User: Which surface does the antibody cover on this target, the PurS subunit of phosphoribosylformylglycinamidine synthase from Verrucomicrobiota?

Target sequence: MKITVFVTPKKNVLDPQGAAVGHAMHSLGFTSAANVRVGKTVEFEVEGQDTPEFRASLDKLCQDLLSNPVIEDFRYEIGA

Starting heavy (HC) and light (LC) variable domains: VH: QVQLQQSDAELVKPGASVKISCKASGYTFTDDNLHWVKQKPEQGLEWIGYILPKNGLTKYNEKFKGKATLTADKSSSTAYMQLNSLTSEDSAVYFCKMQGLHYWGQGTTLTVSS VL: DIVMTQSQKFMSTSLGNRVSVTCKASQNVDLYLAWFQQKPGQSPKTLIYSAINRFSGVPDRFTGSGSGTDFTLTINNVQSEDLAEYFCQQIGSQHPTFGGGTKLEIK

The predicted pose of the binder on its target:
């Protein structure tokens, strides 16, 4: 299975990279752009099947290793 | 308006358990994690742990493992903290707090008295 | 655990003055620091998040500065309603920790 995890900064957490991108977007005419967030994607492959037990393990991996849920949100997609 | 409404003050005997509630309104309950904080008089704030309401996963300050149990009920948008085997050291004000949206509950005073 | 140190437990000032509350982290926390105000008998209220951003409804006389390990909350033109205790908190790790607090008295 291919796993893609998306990790983004929470609302009301300063994201310096998002702020810099937002400033550049304004310079290019996107002056209504707001709340620009820059996140990360973690992609990997594992053997097995998409089961409720696997998703519980994946949730814990995201919580404990791939993100910091104090300041970040995560979501994932499971491919073939 | 985002609001966190906590349950009323509790007066309990040593050795008992208590369950403190924190009801959220004004936002989607599963969109943020919910933290619990302890405050004793003349002492600072102590982080107890958090819960992710979306999936029920928790993380605890090691000091509070076995003392506190965090749960959430998505259907009522309510988080709970159960404190077990109460002693006088557990007498404190307990707050729930949303981390990403920076709102605090009003606090729940727990008094453990013989 | 990341230890947050507020070296001044008590501060005293007069109306209209400027005061600075300091907070030092034992490890780099980047900008992941918040400041809270707590008045007697009340819950904490968020003043500053991400070290420098004022939370909604917070007067502009409150400013946050610093990054990494050294952070400052500055209160300009101190008002009588600023009588409170001020706490910092780091959230740069999965174990958030608070400073010990600084009580501000107004003469």
């Amino acid at each position: 299975m291919k796993i893609t995890v998306f990790v983004t900064p929470k609302k009301n957490v300063l994201d310096p990279q998002g702020a810099a991108v937002g400033h550049a977007m304004h310079s290019l005419g996107f002056t209504s752009a707001a709340n620009v967030r820059v996140g990360k994607t973690v992609e990997f492959e594992v053997e097995g099947q998409d089961t409720p037990e696997f998703r519980a393990s994946l949730d814990k991996l995201c919580q404990d290793l791939l993100s910091n849920p104090v300041i970040e949100d995560f979501r994932y997609e499971i491919g073939a | 308006q985002v609001q966190l409404q906590q349950s009323d003050a509790e007066l309990v005997k040593p050795g008992a358990s208590v369950k403190i509630s924190c009801k959220a309104s004004g936002y989607t309950f599963t969109d943020d994690n919910l933290h619990w904080v302890k405050q004793k008089p003349e002492q600072g704030l102590e982080w107890i742990g958090y819960i992710l309401p979306k999936n029920g996963l928790t993380k605890y300050n090691e000091k509070f493992k076995g003392k506190a149990t965090l749960t959430a009920d998505k259907s009522s948008s309510t988080a709970y903290m159960q404190l077990n085997s109460l002693t006088s050291e557990d007498s404190a004000v307990y707050f729930c707090k949303m981390q990403g949206l920076h709102y605090w509950g009003q606090g729940t005073t727990l008094t453990v008295s013989s | 655990d990341i230890v947050m140190t507020q070296s001044q437990k008590f501060m005293s000032t007069s109306l209209g003055n400027r005061v600075s509350v300091t907070c030092k982290a034992s490890q780099n926390v980047d900008l992941y620091l918040a400041w809270f105000q707590q008045k007697p008998g009340q819950s904490p209220k968020t003043l500053i998040y991400s070290a420098i951003n004022r939370f909604s409804g917070v007067p502009d006389r409150f400013t946050g500065s610093g990054s990494g390990t050294d952070f400052t909350l500055t209160i300009n033109n101190v008002q009588s309603e600023d009588l409170a205790e001020y706490f910092c908190q780091q959230i740069g790790s999965q174990h958030p920790t608070f400073g010990g607090g600084t009580k501000l008295e107004i003469k």

Advisor: The site takes in K10 and N12 to P16, the helical residues D59, K60 and Q63 to L65, the loop from S67 to I71, and strand residues D73 and F74. Numbering runs sequentially along each chain, and antibody residues carry HC or LC. Every structure and outcome here is computed, with no experimental check.

User: The starting design has no reliable placement, so its contacts are unknown. What's the verdict on HC D31I with LC Y32W/I91R?

Advisor: Unfavourable, with weaker predicted binding. These substitutions in CDR-H1, L1 and L3 leave the placement uncertain, so no contacts explain the result. The starting design remains the current lead.

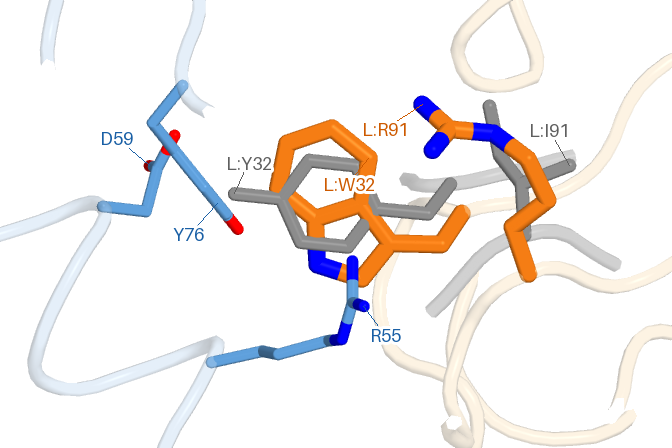
LC Y32W/I91R near target R55, D59 and Y76, with the old binder overlaid on the new pose, old side chains gray, new ones orange and target residues blue. Only one of the repeated predictions is pictured each time, with dashes for its possible hydrogen bonds; a bond that most other predictions lack is treated as absent in the text.

User: Does HC L57A, in CDR-H2, with LC I91H/S93E cost us anything in binding?

Advisor: Yes, predicted binding drops. The variant trims a leucine and adds polar groups to CDR-L3, but with no settled pose, the cause is unclear.

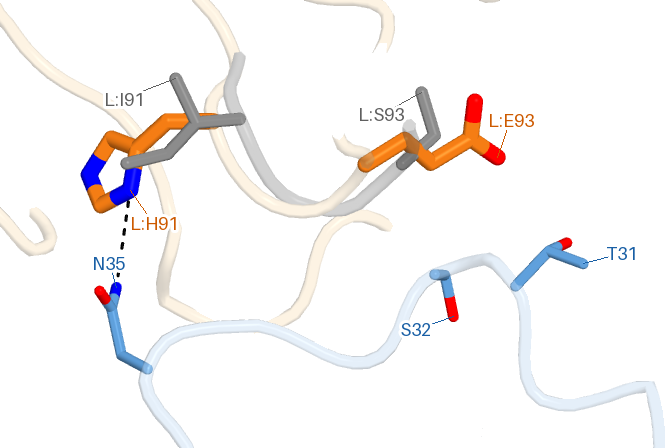
LC I91H/S93E near target T31, S32 and N35, with the old binder overlaid on the new pose.

User: Is the interaction likely to be reinforced by LC P96W, in CDR-L3?

Advisor: No, it is predicted to be undermined. Trading proline's rigid ring for a bulky indole may disturb the loop, though the docking stays too uncertain to tell.

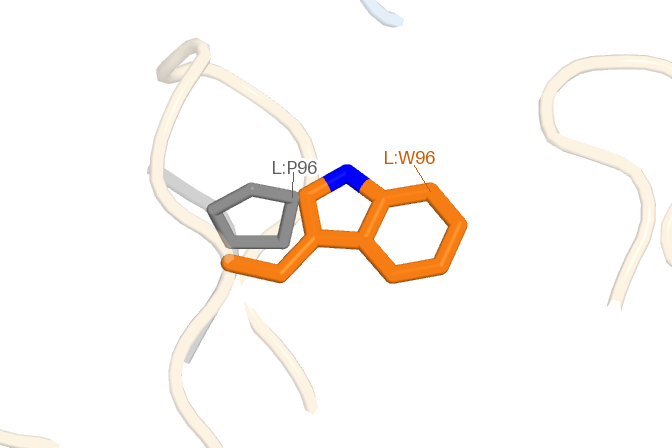
LC P96W, with the old binder overlaid on the new pose and no target residue close enough to draw.

User: Hypothetically, would HC L57F make binding worse or better?

Advisor: Worse, by prediction. Phenylalanine is also hydrophobic, but larger and flatter, and no dependable contacts emerge to explain the loss.

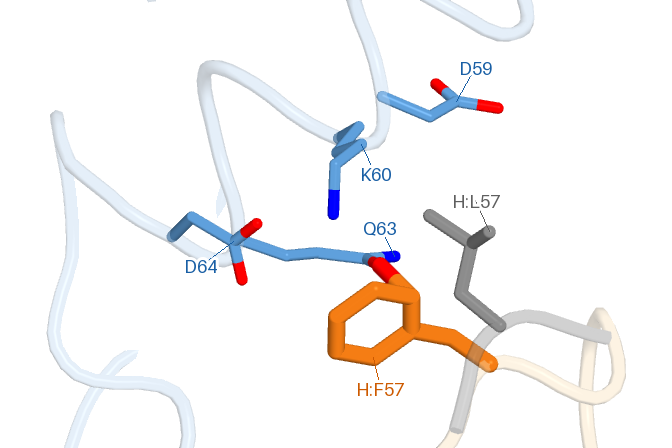
HC L57F with target D59, K60, Q63 and D64.

User: Would HC H35R, in CDR-H1, be a step backward?

Advisor: Yes, modelled binding worsens. A long, charged side chain may be hard to accommodate here, but the pose is still unresolved. We keep the starting design.

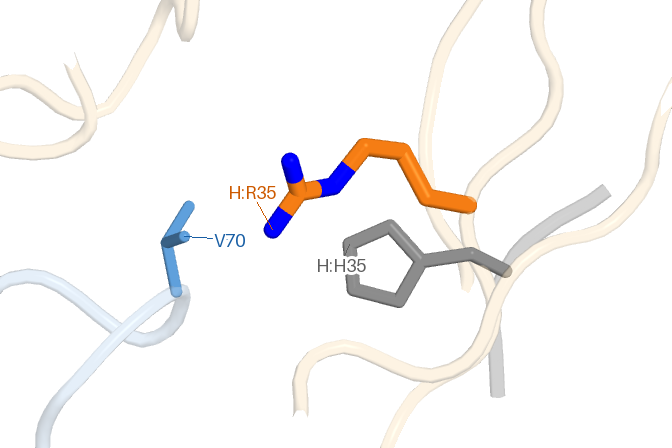
HC H35R with target V70.

User: What's the verdict on HC N55H/Q99G, in CDR-H2 and H3, where the old residues likewise have no known partners?

Advisor: Strongly favourable: predicted binding improves greatly, and this becomes the current lead. The antibody now takes a defined position, with HC H55 resting against target F74, plausibly a good ring-to-ring match. HC G99 makes no consistent contact, though removing the glutamine may give CDR-H3 room to settle. Neither substitution can be credited alone.

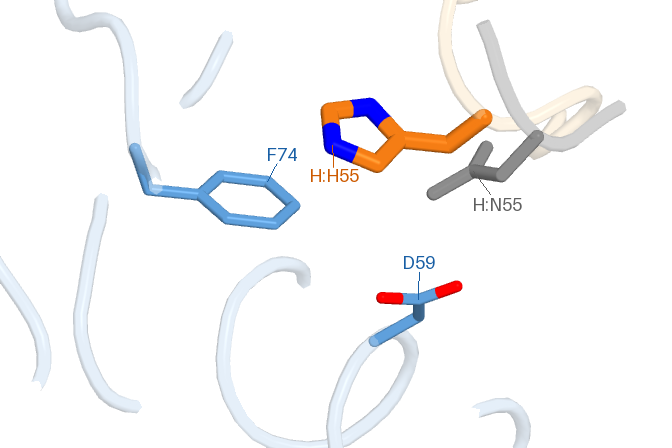
HC N55H with target D59 and F74.

User: HC D32 forms a salt bridge with target K10, HC H102 grazes N12, and LC S93 brushes N68 and V70. Does HC D32T/H102I with LC S93G cost us anything?

Advisor: Yes, some predicted binding is lost. HC T32 only grazes K10, HC I102 still just brushes N12, and LC G93 makes a backbone hydrogen bond to N68. Elsewhere, HC Y50 leaves V70, HC L52 leaves F74, and HC K59 loses its salt bridge to D64. The lost charge pairs may outweigh the new bond, so the current lead stays.

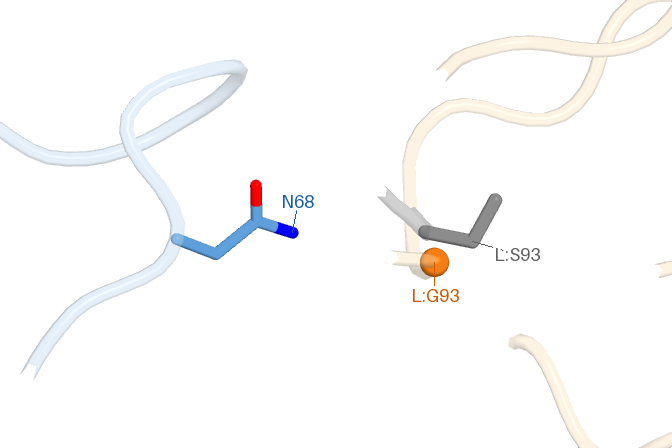
LC S93G with target N68.

User: HC N33 hydrogen-bonds to target K10 and the P69 backbone, HC H55 meets F74, and LC I91 lies against V70 and I71. Is the interaction likely to be reinforced by HC N33T/H55N with LC I91F?

Advisor: No, the predictions have it weakened. HC T33 contacts P69 without those hydrogen bonds, and HC N55 scarcely reaches F74. LC F91 keeps both hydrophobic partners and adds a backbone bond to N68. HC D31 gains a backbone bond to K10 and LC Q94 reaches P69, but HC L52 loses P69 and LC P96 loses V70. Poorer cover of F74 and V70 may contribute, though the substitutions aren't separated.

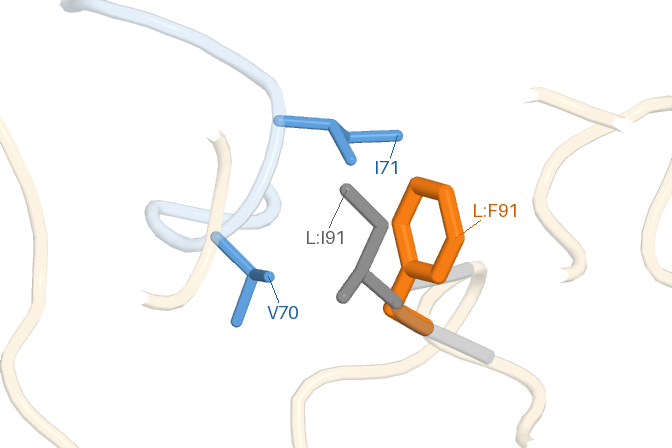
LC I91F with target V70 and I71.

User: HC L57 sits against target D59 and Q63. LC S50 touches L14 and hydrogen-bonds to its backbone, while LC G92's backbone bonds to N68. Would HC L57E with LC S50F/G92K make binding worse or better?

Advisor: Far worse in the prediction, and the defined pose disappears. Glutamate beside the acidic D59 could be repelled, phenylalanine lacks serine's hydroxyl, and lysine may crowd the space glycine occupies. Any of these could be responsible.

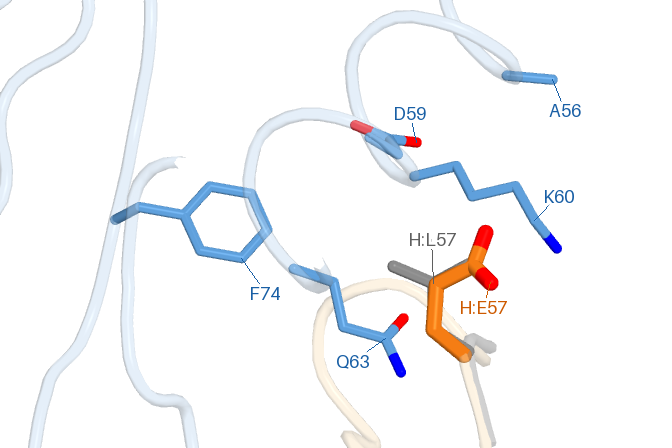
HC L57E with target A56, D59, K60, Q63 and F74.

User: Would LC I91M alone be a step backward, given the isoleucine's contacts with target V70 and I71?

Advisor: No, more like standing still in predicted binding. Methionine keeps V70, gives up I71 and gains a backbone bond to N68. LC Q94 reaches P69 while HC L52 leaves F74. The gains and losses seem to cancel, and the current lead is unchanged.

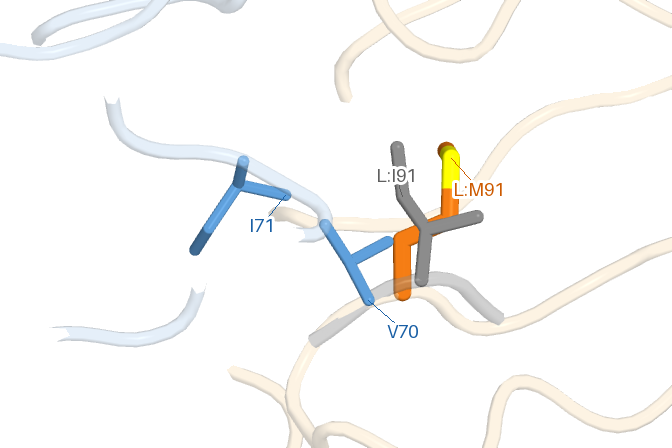
LC I91M with target V70 and I71.

User: HC D31 grazes target K10, HC H35 presses against V70, and HC G99 has no regular partner. What's the verdict on HC D31N/H35R/G99P?

Advisor: Very unfavourable, with much weaker predicted binding and no reliable placement. Arginine is a poor match for the nonpolar V70, and it also loses as a lone substitution in the starting design. Proline may distort CDR-H3 too, and HC D31N's share is unknown.

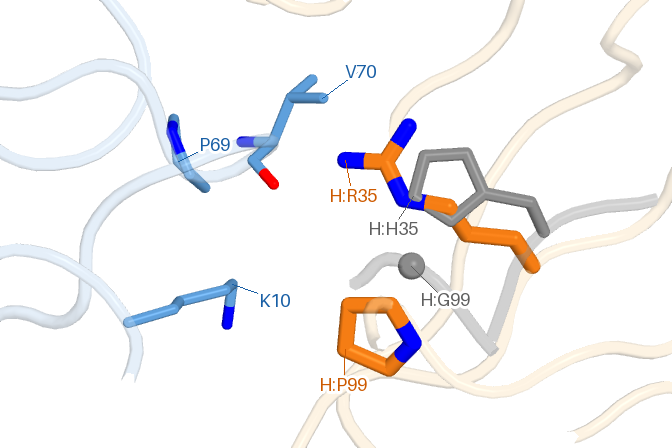
HC H35R/G99P with target K10, P69 and V70, the variant overlaid on the earlier design's pose.

User: HC G100 just brushes target N12, LC N53 in CDR-L2 just brushes L14, and LC I91 contacts V70 and I71. Does HC G100A with LC N53L/I91L cost us anything?

Advisor: No, it gains a great deal of predicted binding and becomes the current lead. LC L53 nestles against L14, while HC A100 lightly touches K10, N12, V13 and V70. LC L91 keeps V70, drops I71 and bonds to N68 through its backbone. HC Y50 gains Q63 and LC L31 gains P16, although HC L52 leaves F74.

Better hydrophobic cover around L14 is a plausible reason, though no substitution is isolated. The N68 bond is unlikely to be enough, since it also appears with methionine and phenylalanine at LC 91.

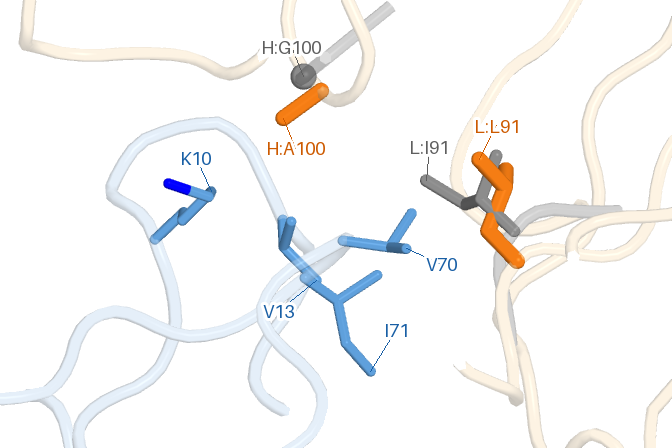
LC I91L and HC G100A with target K10, V13, V70 and I71.

User: HC T28, in CDR-H1, makes no lasting contact. Is the interaction likely to be reinforced by HC T28N?

Advisor: No, it is predicted to stay much as it is. Asparagine finds no partner either, probably because this position lies outside the interface. The threonine stays.

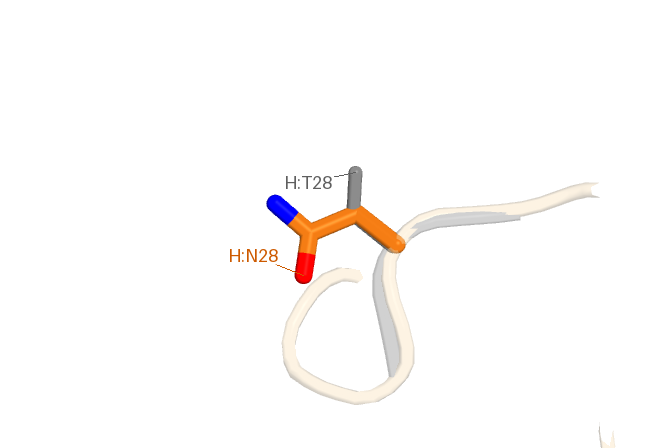
HC T28N, with no target residue close enough to draw.

User: Would LC G92N be worse or better, given that the glycine's backbone bonds to target N68?

Advisor: Neither, as modelled. Asparagine loses that bond and only skims N68 and I71, which suggests the bond is dispensable. We keep the glycine.

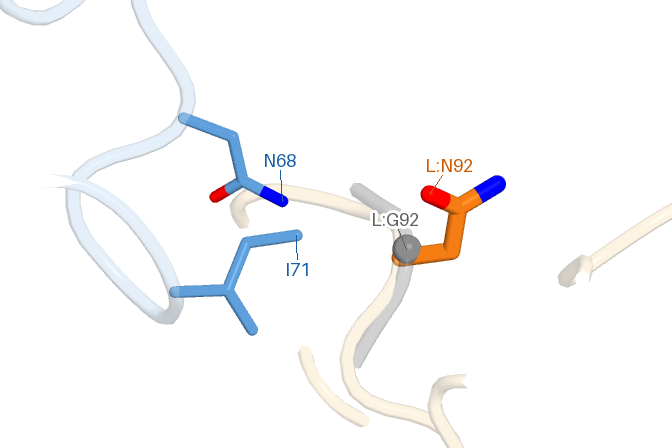
LC G92N with target N68 and I71.

User: In the current lead, HC N33 hydrogen-bonds to the backbone of target P69. Would HC N33S be a step backward?

Advisor: No, a step forward in predicted binding, and it becomes the current lead. Serine only lightly touches P69 and V70. HC D31 gains a backbone bond to K10, while LC G92 loses its bond to N68. A smaller side chain may let CDR-H1 settle closer, but the contacts don't fully explain the gain: the same K10 bond appears in the losing variant containing HC N33T.

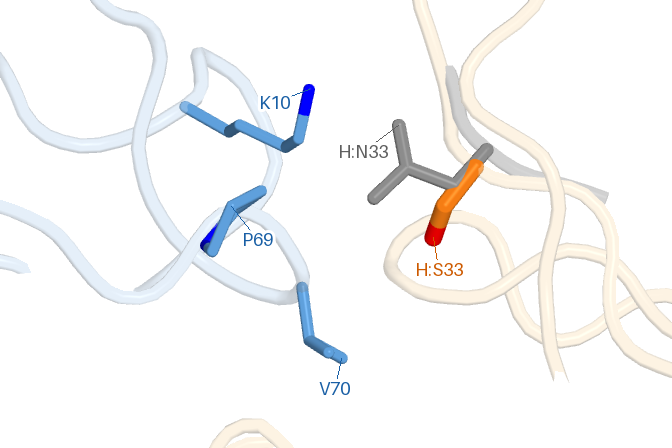
HC N33S with target K10, P69 and V70.

User: Which design is best overall?

Advisor: The one carrying HC N33S/N55H/Q99G/G100A and LC N53L/I91L. It has a confidently modelled interface and far better predicted binding than the start.

Its sequences are: VH: QVQLQQSDAELVKPGASVKISCKASGYTFTDDSLHWVKQKPEQGLEWIGYILPKHGLTKYNEKFKGKATLTADKSSSTAYMQLNSLTSEDSAVYFCKMGALHYWGQGTTLTVSS VL: DIVMTQSQKFMSTSLGNRVSVTCKASQNVDLYLAWFQQKPGQSPKTLIYSAILRFSGVPDRFTGSGSGTDFTLTINNVQSEDLAEYFCQQLGSQHPTFGGGTKLEIK

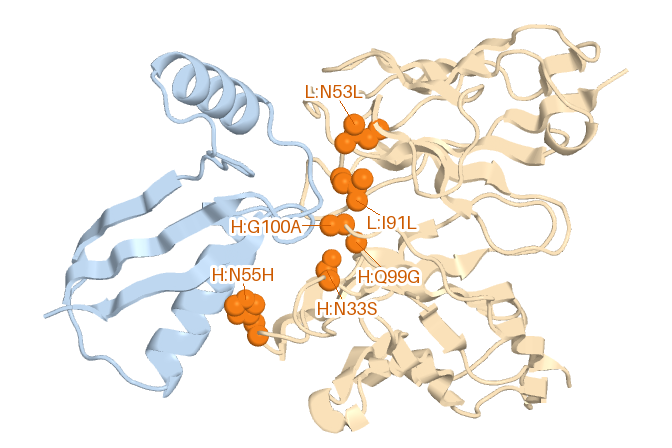
The final complex, with the target pale blue, the binder pale orange and side chains that differ from the start as orange spheres.

User: So what does this target want from a binder?

Advisor: The predictions favour covering its nonpolar patches. Target V70 is surrounded by HC H35 and Y50 and LC L91 and P96. L14 takes the aliphatic LC L31, I52 and L53, with LC S50 bonding to its backbone. Rings suit F74, met by HC H55, and V13 and I71, met by LC Y32. Leucines at HC 52, 57 and 101 lie against P69, the D59 and Q63 pair, and N12, respectively.

Polar contacts complete the modelled interface. HC K59 pairs with D64, HC Y50 and the HC T58 backbone bond to Q63, and LC Q94 bonds to the backbone of Q63, D64 and S67. The backbones of HC D31 and LC L91 bond to K10 and N68.

The predictions also favour small residues at HC 33, 99 and 100, although only HC N33S is tested alone. They argue against HC H35R, HC L57F and LC P96W, each judged singly before a pose is established. From combined variants, they more tentatively discourage removing the HC D32 charge, placing an acid beside target D59, adding bulk at LC 50 or putting proline at HC 99.